# A nanobody against a ribosomal uL30-like domain

The surface this nanobody covers is mostly loops, rich in lysine and arginine, with an exposed tryptophan and a few neighbouring strand residues. It belongs to the large ribosomal subunit protein uL30-like ferredoxin-like fold domain-containing protein.

Target sequence: MVQIAAIRLRGKWNIKTNLEDTLTLLGIRRKNNMVVLEDTKDNMGMLVKAKDYITYGEINKDVLEKLTSKKEPKKKTDKKLIFSLPNPVKGFKSIKLGFNQGGDLGYRGDKINDLLERIIKNIE

Starting nanobody: QLQLVESGGGLVQAGGSMRLSCAASGSISGYQMGWHRQAPGKQRELVAAIDDDETNYDDSVKGRFTISRDNTKNTVYLQMNSLKVEDTAVYYCARDFGPDDDEPYWGQGTQVTVSS

This is the structural model for those sequences.
Amino acid sequence: MVQIAAIRLRGKWNIKTNLEDTLTLLGIRRKNNMVVLEDTKDNMGMLVKAKDYITYGEINKDVLEKLTSKKEPKKKTDKKLIFSLPNPVKGFKSIKLGFNQGGDLGYRGDKINDLLERIIKNIE
Amino acid sequence: QLQLVESGGGLVQAGGSMRLSCAASGSISGYQMGWHRQAPGKQRELVAAIDDDETNYDDSVKGRFTISRDNTKNTVYLQMNSLKVEDTAVYYCARDFGPDDDEPYWGQGTQVTVSS
Repeated sequence: MVQIAAIRLRGKWNIKTNLEDTLTLLGIRRKNNMVVLEDTKDNMGMLVKAKDYITYGEINKDVLEKLTSKKEPKKKTDKKLIFSLPNPVKGFKSIKLGFNQGGDLGYRGDKINDLLERIIKNIE
Repeated sequence: QLQLVESGGGLVQAGGSMRLSCAASGSISGYQMGWHRQAPGKQRELVAAIDDDETNYDDSVKGRFTISRDNTKNTVYLQMNSLKVEDTAVYYCARDFGPDDDEPYWGQGTQVTVSS
């Protein structure tokens, strides 16, 4: 069972209405909200649809445990964990460019864990 | 509580220019910021928004207005060129929802009046 972490990188004033609906269904209604969910076909479809507004990848269990030890989820359901997160140390590089283009958008695989470590450092 | 204070409004002739400033009492780094306006008898509408390295403009102001920010001064700007009478409105600075917010933060507004 693979868990995916997806972090919303854009505010609402830059987003088309139908993509805002997708982000709402994912549970990430605010910039810097994160959802942890299973890699089902439906979930992955929504993530791909929203790829220009989020960054996502496979979260390690140890990183998730470290995060939850420092911050309680904003919301917890049987299928999702929702977190309200600070910005990472040193911030994001670009919310206009994909990860493979030197930015932050879209799929980053296991590199989501490196980003999460920088975020965890900013948790009080 | 975050406070947003707009300044720079006033009376200007059509075709003129004006720069609005928005001073925040706390950090705006990492937040989407925006300028909205409300003309008499109309609903508040988005004019311009700035996220990290992304900007967005209403079609009616595109090419004439420029939003910018200085995160070190916690300040957002709106440069307004080629002003038209229909730009007359109260202009509000806003910060979008933070991750835990129930609503955006709004300033009190600054009046911009464009005379013909």

All structures and outcomes here are predictions from a structural model, plausible but not verified by experiment. Residues are numbered sequentially along each chain, without an antibody numbering scheme.

At the start, the target's Trp13 lies against binder residues Gln32, His36, Leu46, Ala49, Ala94 and Asp96. Of the three binding loops, CDR1 meets the target's Gly11 to Trp13 and Lys31, CDR2 extends to Arg10 and Ser94 to Lys96, and CDR3 reaches Arg30 and the strands around Ser84. Every replacement is in the binder, and each variant is compared with the working design, the best one so far.

## Glutamine 32 to asparagine

Changing glutamine 32 to asparagine lowers computed binding. In CDR1, Gln32 rests against the target's Gly11 and Trp13 and hydrogen-bonds to the backbone of Lys12 and Trp13. Asparagine keeps the amide but is one carbon shorter, so it may not reach. The model cannot place this variant reliably, which leaves its contacts unknown.

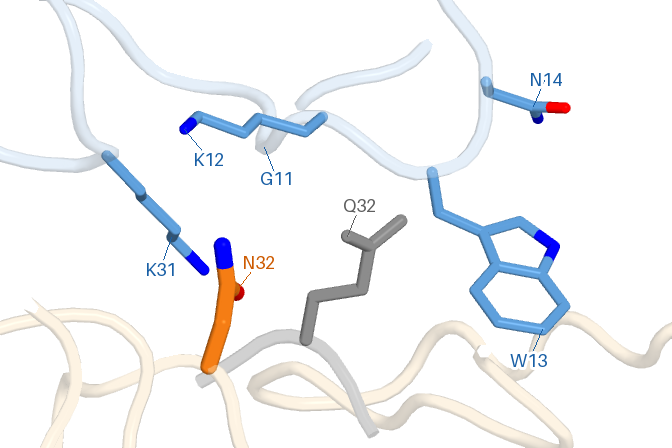
Glutamine 32 to asparagine, with the old side chain gray, the new one orange, and target residues including Gly11, Lys12 and Trp13 blue. Here and below, any dashes link polar atoms that lie close in one sampled model; the text follows the consensus of the predictions, so the two can differ.

## Glycine 34 to aspartate

The glycine 34 to aspartate variant comes out behind in the prediction. This CDR1 glycine only grazes the target's Trp13. No dependable complex emerges, perhaps because a charged side chain crowds the space around the indole ring.

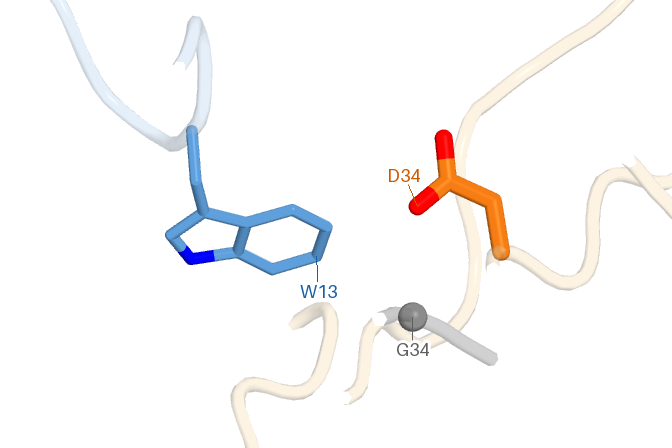
Glycine 34 to aspartate beside the target's Trp13.

## Glycine 98 to tyrosine

With glycine 98 changed to tyrosine, computed binding goes down. Gly98 in CDR3 has marginal contact with the target's Arg30 and Lys31. The variant's placement is uncertain, but the loop may need glycine's small size or backbone freedom.

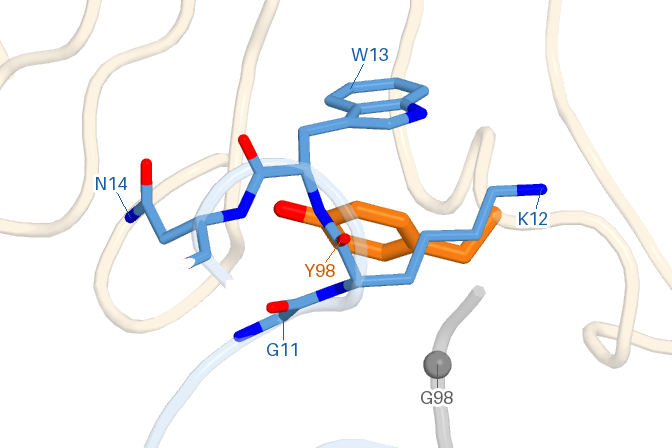
Glycine 98 to tyrosine, laid onto the earlier pose, with target residues Gly11 to Asn14.

## Aspartate 51 to phenylalanine and proline 104 to tyrosine

Together, aspartate 51 to phenylalanine and proline 104 to tyrosine fall behind in the prediction. Asp51 in CDR2 forms a salt bridge with the target's Lys31, hydrogen-bonds to the Gly11 backbone and touches Ile95. Pro104 in CDR3 just brushes the target's Lys12. Losing the charge pair is a plausible cost, though the new complex is unresolved and either replacement could be responsible.

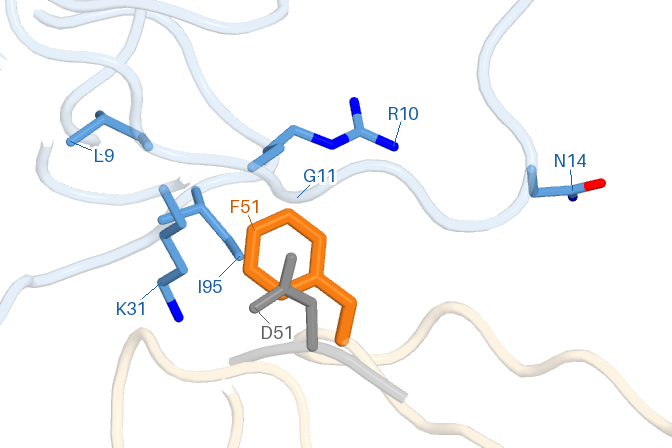
Aspartate 51 to phenylalanine near the target's Gly11, Lys31 and Ile95.

## Aspartate 100 to asparagine

Computed binding drops on changing aspartate 100 to asparagine. Asp100 in CDR3 hydrogen-bonds to the target's Ser84. Asparagine could do so too, yet the model finds no convincing arrangement. The negative charge may matter on this basic surface.

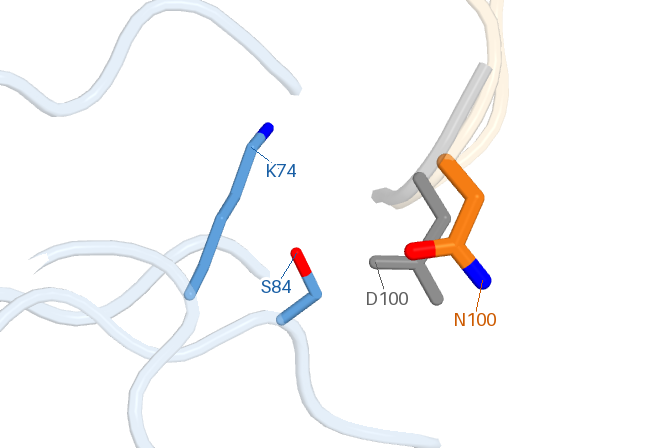
Aspartate 100 to asparagine with the target's Lys74 and Ser84.

## Asparagine 56 to glycine and alanine 94 to valine

Pairing asparagine 56 to glycine with alanine 94 to valine reduces computed binding. Both positions meet the target's Trp13: Asn56 in CDR2 bonds to its backbone, and Ala94 in CDR3 lies against it. Glycine removes the bonding amide and valine may crowd the ring, but the effects cannot be separated and the new contacts are uncertain.

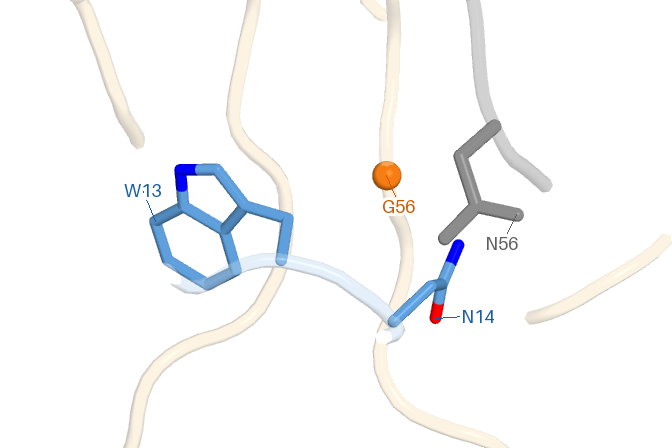
Asparagine 56 to glycine beside the target's Trp13 and Asn14.

## Glutamate 54 to histidine and proline 99 to threonine

A variant with glutamate 54 to histidine and proline 99 to threonine trails in the prediction. Glu54 in CDR2 pairs with the target's Arg10 and leans on Ile95 and Lys96. The backbone of Pro99 in CDR3 hydrogen-bonds to the target's Asn33, Lys74 and Ser84. Threonine might loosen a turn that proline holds rigid, though there is no reliable structure and histidine could also contribute.

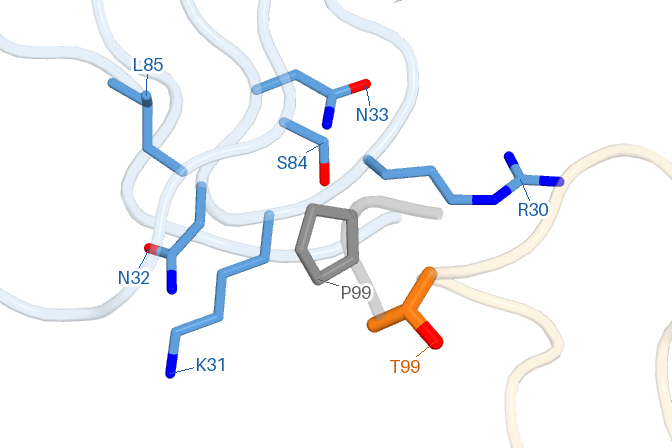
Proline 99 to threonine near the target's Asn32, Asn33 and Ser84.

## Aspartate 101 to glutamate

Changing aspartate 101 to glutamate raises computed binding, and this variant becomes the working design. The CDR3 residue keeps its backbone hydrogen bond to the target's Arg30, while the binder's Gln32 gains a hydrogen bond to the target's Asn14. The longer side chain adds no contact of its own, so local contacts do not explain the gain.

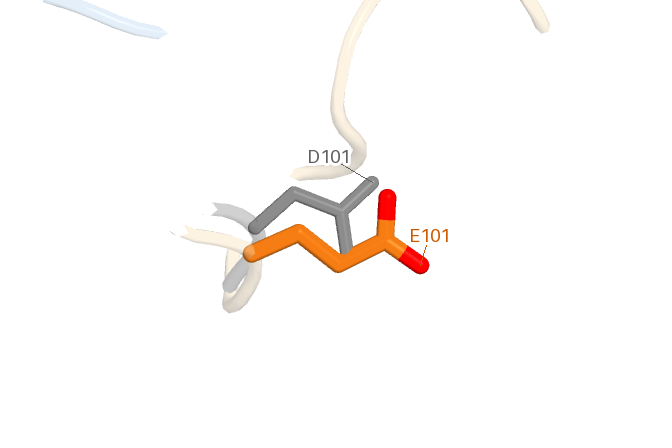
Aspartate 101 to glutamate, with no target residue close enough to draw.

## Aspartate 102 to serine

The aspartate 102 to serine variant comes out behind in the prediction. Asp102 in CDR3 sits at the edge of contact with the target's Arg30. Serine gives no well-defined complex, possibly because even a loose attraction between those charges is useful.

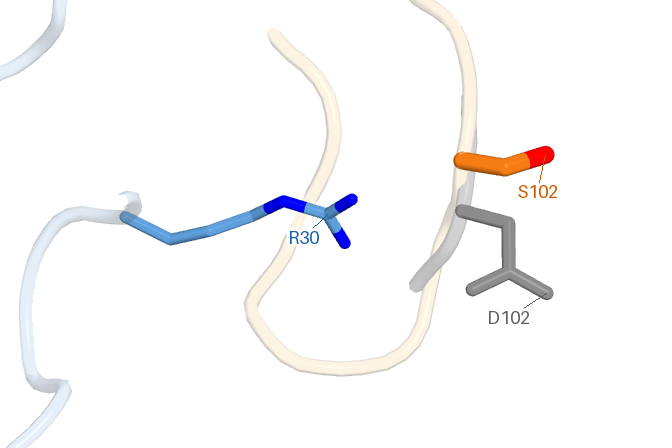
Aspartate 102 to serine beside the target's Arg30.

## Arginine 95 to methionine

Computed binding falls sharply with arginine 95 to methionine. Arg95 hardly meets the target's Trp13, so direct contacts do not explain so large a loss. The variant cannot be placed with confidence, and the arginine may help shape CDR3 from its base.

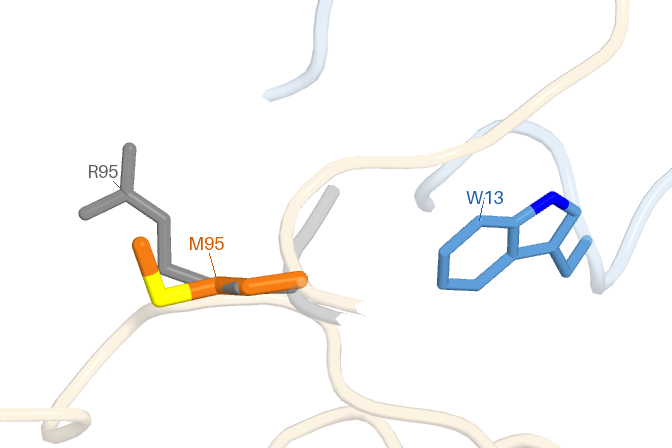
Arginine 95 to methionine, laid onto the earlier pose, with the target's Trp13.

## Glutamine 32 to arginine

Changing glutamine 32 to arginine puts the variant far behind in the prediction. Gln32 now contacts every target residue from Gly11 to Asn14. Arginine's position is unresolved, but it is probably too long for this niche and brings positive charge toward the target's Lys12 and Lys31.

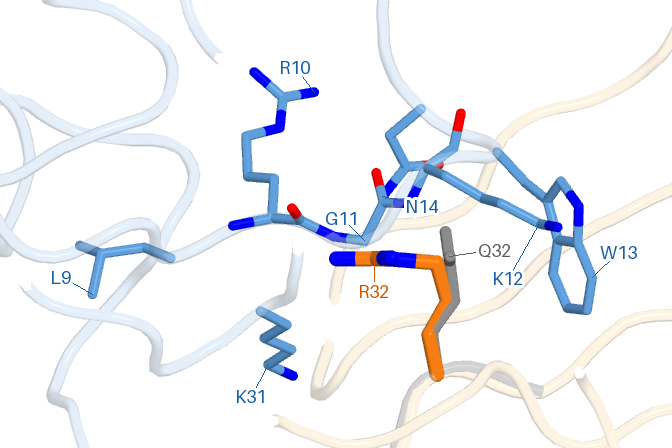
Glutamine 32 to arginine, laid onto the earlier pose, with target residues Leu9 to Asn14 and Lys31.

## Aspartate 96 to arginine

Aspartate 96 to arginine brings a large drop in computed binding. Asp96 in CDR3 hydrogen-bonds to the backbone of the target's Lys12 and flanks Trp13. Arginine is bulkier, oppositely charged and unable to accept that bond, any of which could explain why no clear binding mode appears.

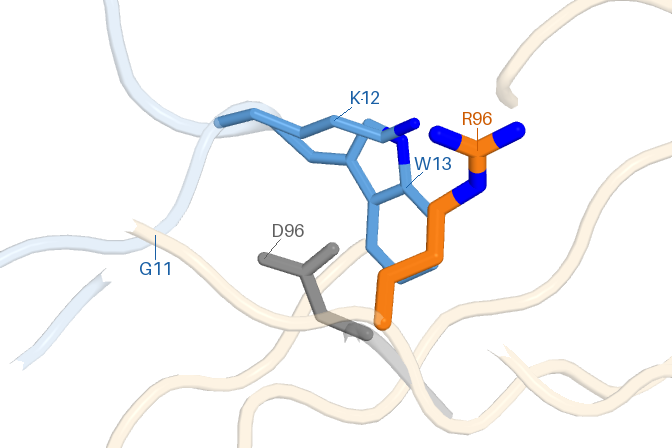
Aspartate 96 to arginine, laid onto the earlier pose, with the target's Gly11, Lys12 and Trp13.

## Glycine 30 to serine and glutamate 54 to glycine

Combining glycine 30 to serine with glutamate 54 to glycine sends computed binding far down. The backbone of Gly30 in CDR1 bonds to the target's Lys31, and serine might alter its geometry. Glycine at 54 removes the side chain covering the target's Arg10, Ile95 and Lys96. Either could matter, and the resulting complex is uncertain.

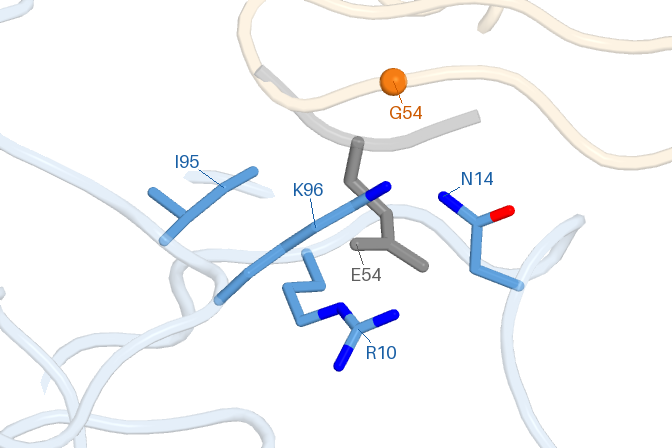
Glutamate 54 to glycine near the target's Arg10, Ile95 and Lys96.

## Glutamine 32 to glutamate and asparagine 56 to aspartate

The prediction puts glutamine 32 to glutamate plus asparagine 56 to aspartate far behind. Both original amides hydrogen-bond to the backbone of the target's Trp13. The acids have similar shapes but cannot normally donate hydrogen bonds, a possible cause that no trustworthy structure is available to confirm.

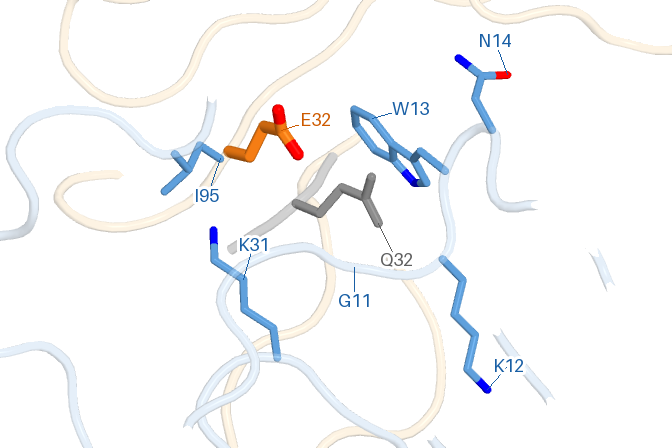
Glutamine 32 to glutamate with target residues Gly11 to Asn14 and Lys31.

## Glutamate 54 to valine

The glutamate 54 to valine variant comes out ahead in the prediction and is carried forward. Valine gives up the salt bridge to the target's Arg10 but stays against Ile95 and Lys96. Elsewhere, the binder's Gln32 loses its bond to the target's Asn14, and the binder's Asp53 its contact with Lys96. A compact nonpolar group may suit the isoleucine and the lysine's carbon chain well enough to outweigh these losses.

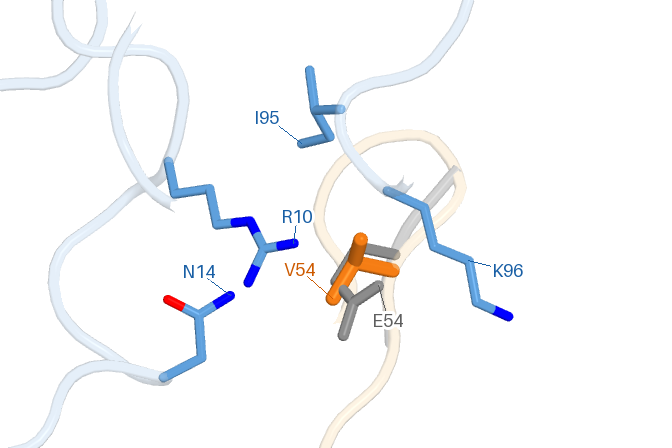
Glutamate 54 to valine among the target's Arg10, Asn14, Ile95 and Lys96.

## Asparagine 56 to threonine and glutamate 101 to tyrosine

With asparagine 56 to threonine and glutamate 101 to tyrosine, computed binding goes down steeply. Asn56 bonds to the target's Trp13 backbone and now touches Asn14, while the Glu101 backbone bonds to the target's Arg30. Threonine may lack the reach, and tyrosine trades charge for bulk. The model settles on no arrangement, and neither replacement can be singled out.

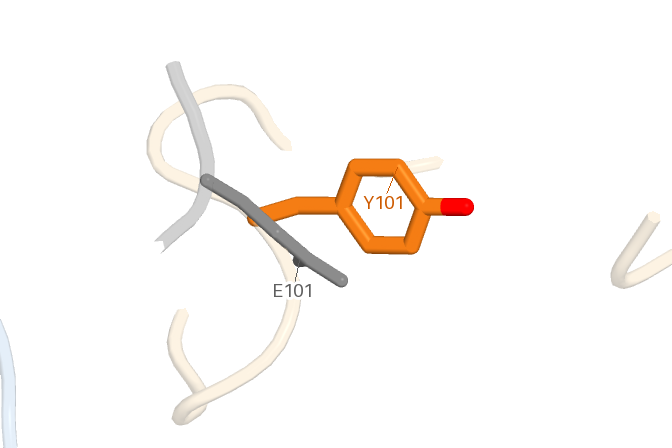
Glutamate 101 to tyrosine, laid onto the earlier pose, with no target residue near enough to draw.

## Aspartate 52 to serine and phenylalanine 97 to methionine

Together, aspartate 52 to serine and phenylalanine 97 to methionine raise computed binding, and both join the working design. Ser52 in CDR2 loses the salt bridge to the target's Lys31 but still touches Ile95. Met97 in CDR3 lies against the target's Lys12 and Arg30, as phenylalanine does, and the binder's Asp102 gains a salt bridge with Arg30. Flexible methionine may let that pair form, but the credit cannot be divided.

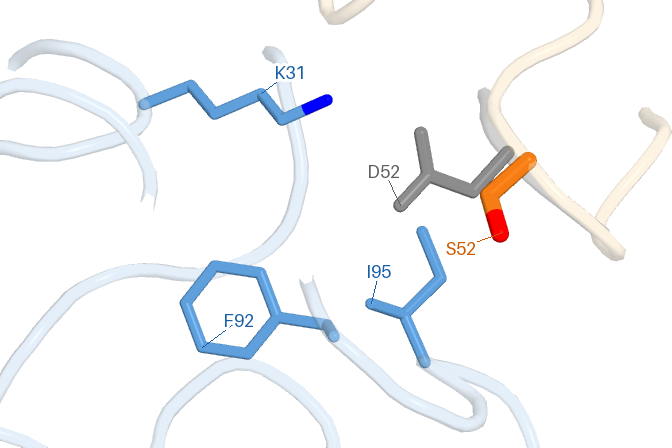
Aspartate 52 to serine near the target's Lys31, Phe92 and Ile95.

## Aspartate 51 to leucine

Aspartate 51 to leucine comes out far behind in the prediction. Asp51 touches the target's Ile95 and now supplies the only salt bridge to Lys31. Leucine would probably leave that lysine without a partner, although its contacts cannot be read reliably. This agrees with the earlier variant containing phenylalanine here.

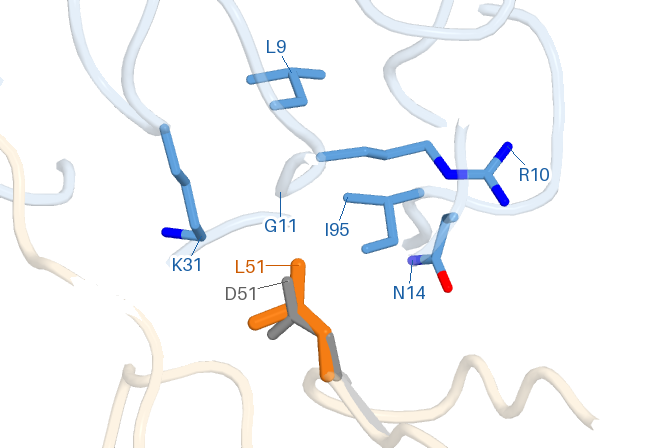
Aspartate 51 to leucine near the target's Gly11, Lys31 and Ile95.

## Valine 54 to threonine

Changing valine 54 to threonine greatly lowers computed binding. In the working design, Val54 now nestles among the target's Arg10, Asn14, Ile95 and Lys96. Threonine retains only Ile95 and Lys96, and the binder's Asn56 also loses contact with Asn14. Since the replacement swaps a methyl for a hydroxyl with little change in shape, it suggests that a short side chain here needs to be nonpolar.

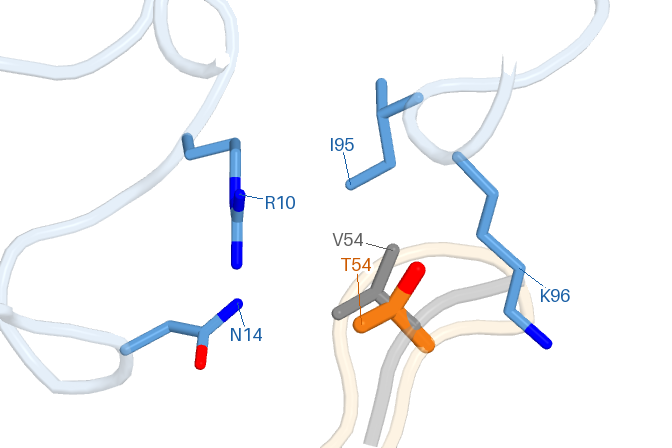
Valine 54 to threonine among the target's Arg10, Asn14, Ile95 and Lys96.

## The resulting design

The best design carries aspartate 52 to serine, glutamate 54 to valine, phenylalanine 97 to methionine and aspartate 101 to glutamate. It comes out far ahead of the start in the prediction, with moderate confidence in its modelled interface.

Final sequence: QLQLVESGGGLVQAGGSMRLSCAASGSISGYQMGWHRQAPGKQRELVAAIDSDVTNYDDSVKGRFTISRDNTKNTVYLQMNSLKVEDTAVYYCARDMGPDEDEPYWGQGTQVTVSS

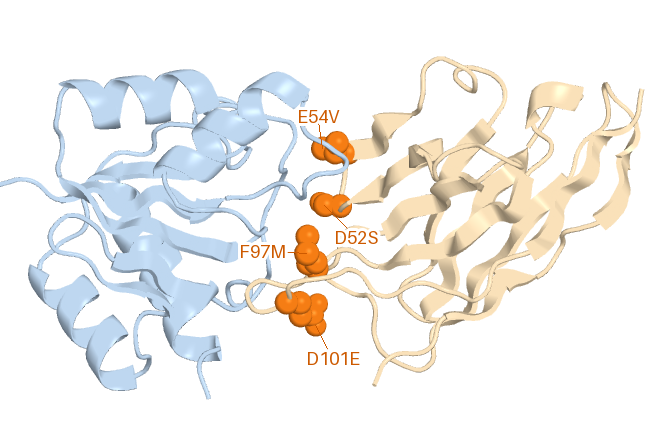
The final complex, with the target pale blue, the binder pale orange and side chains that differ from the start as orange spheres.

## What this target wants from a binder

The predictions favor a close fit around the target's Trp13. The binder's His36, Leu46, Ala49, Ala94 and Pro104 line that site, Gly34 leaves room, and Gln32, Asn56 and Asp96 bond to the nearby target backbone.

They also favor acids in particular binder positions: Asp51 facing the target's Lys31, Asp102 facing Arg30, Asp100 at Ser84, and glutamate over aspartate at 101. Some salt bridges are dispensable, since valine is preferred at 54 and serine at 52 does well alongside methionine at 97. The binder's Gly30 and Pro99 supply backbone hydrogen bonds, though neither is tested alone.

The predictions argue against arginine at 32 or 96, shortening Gln32, charge at 34, bulk at 98, a hydrophobic residue at 51 and threonine at 54. They also favor keeping the binder's Arg95, despite how little of the target it touches.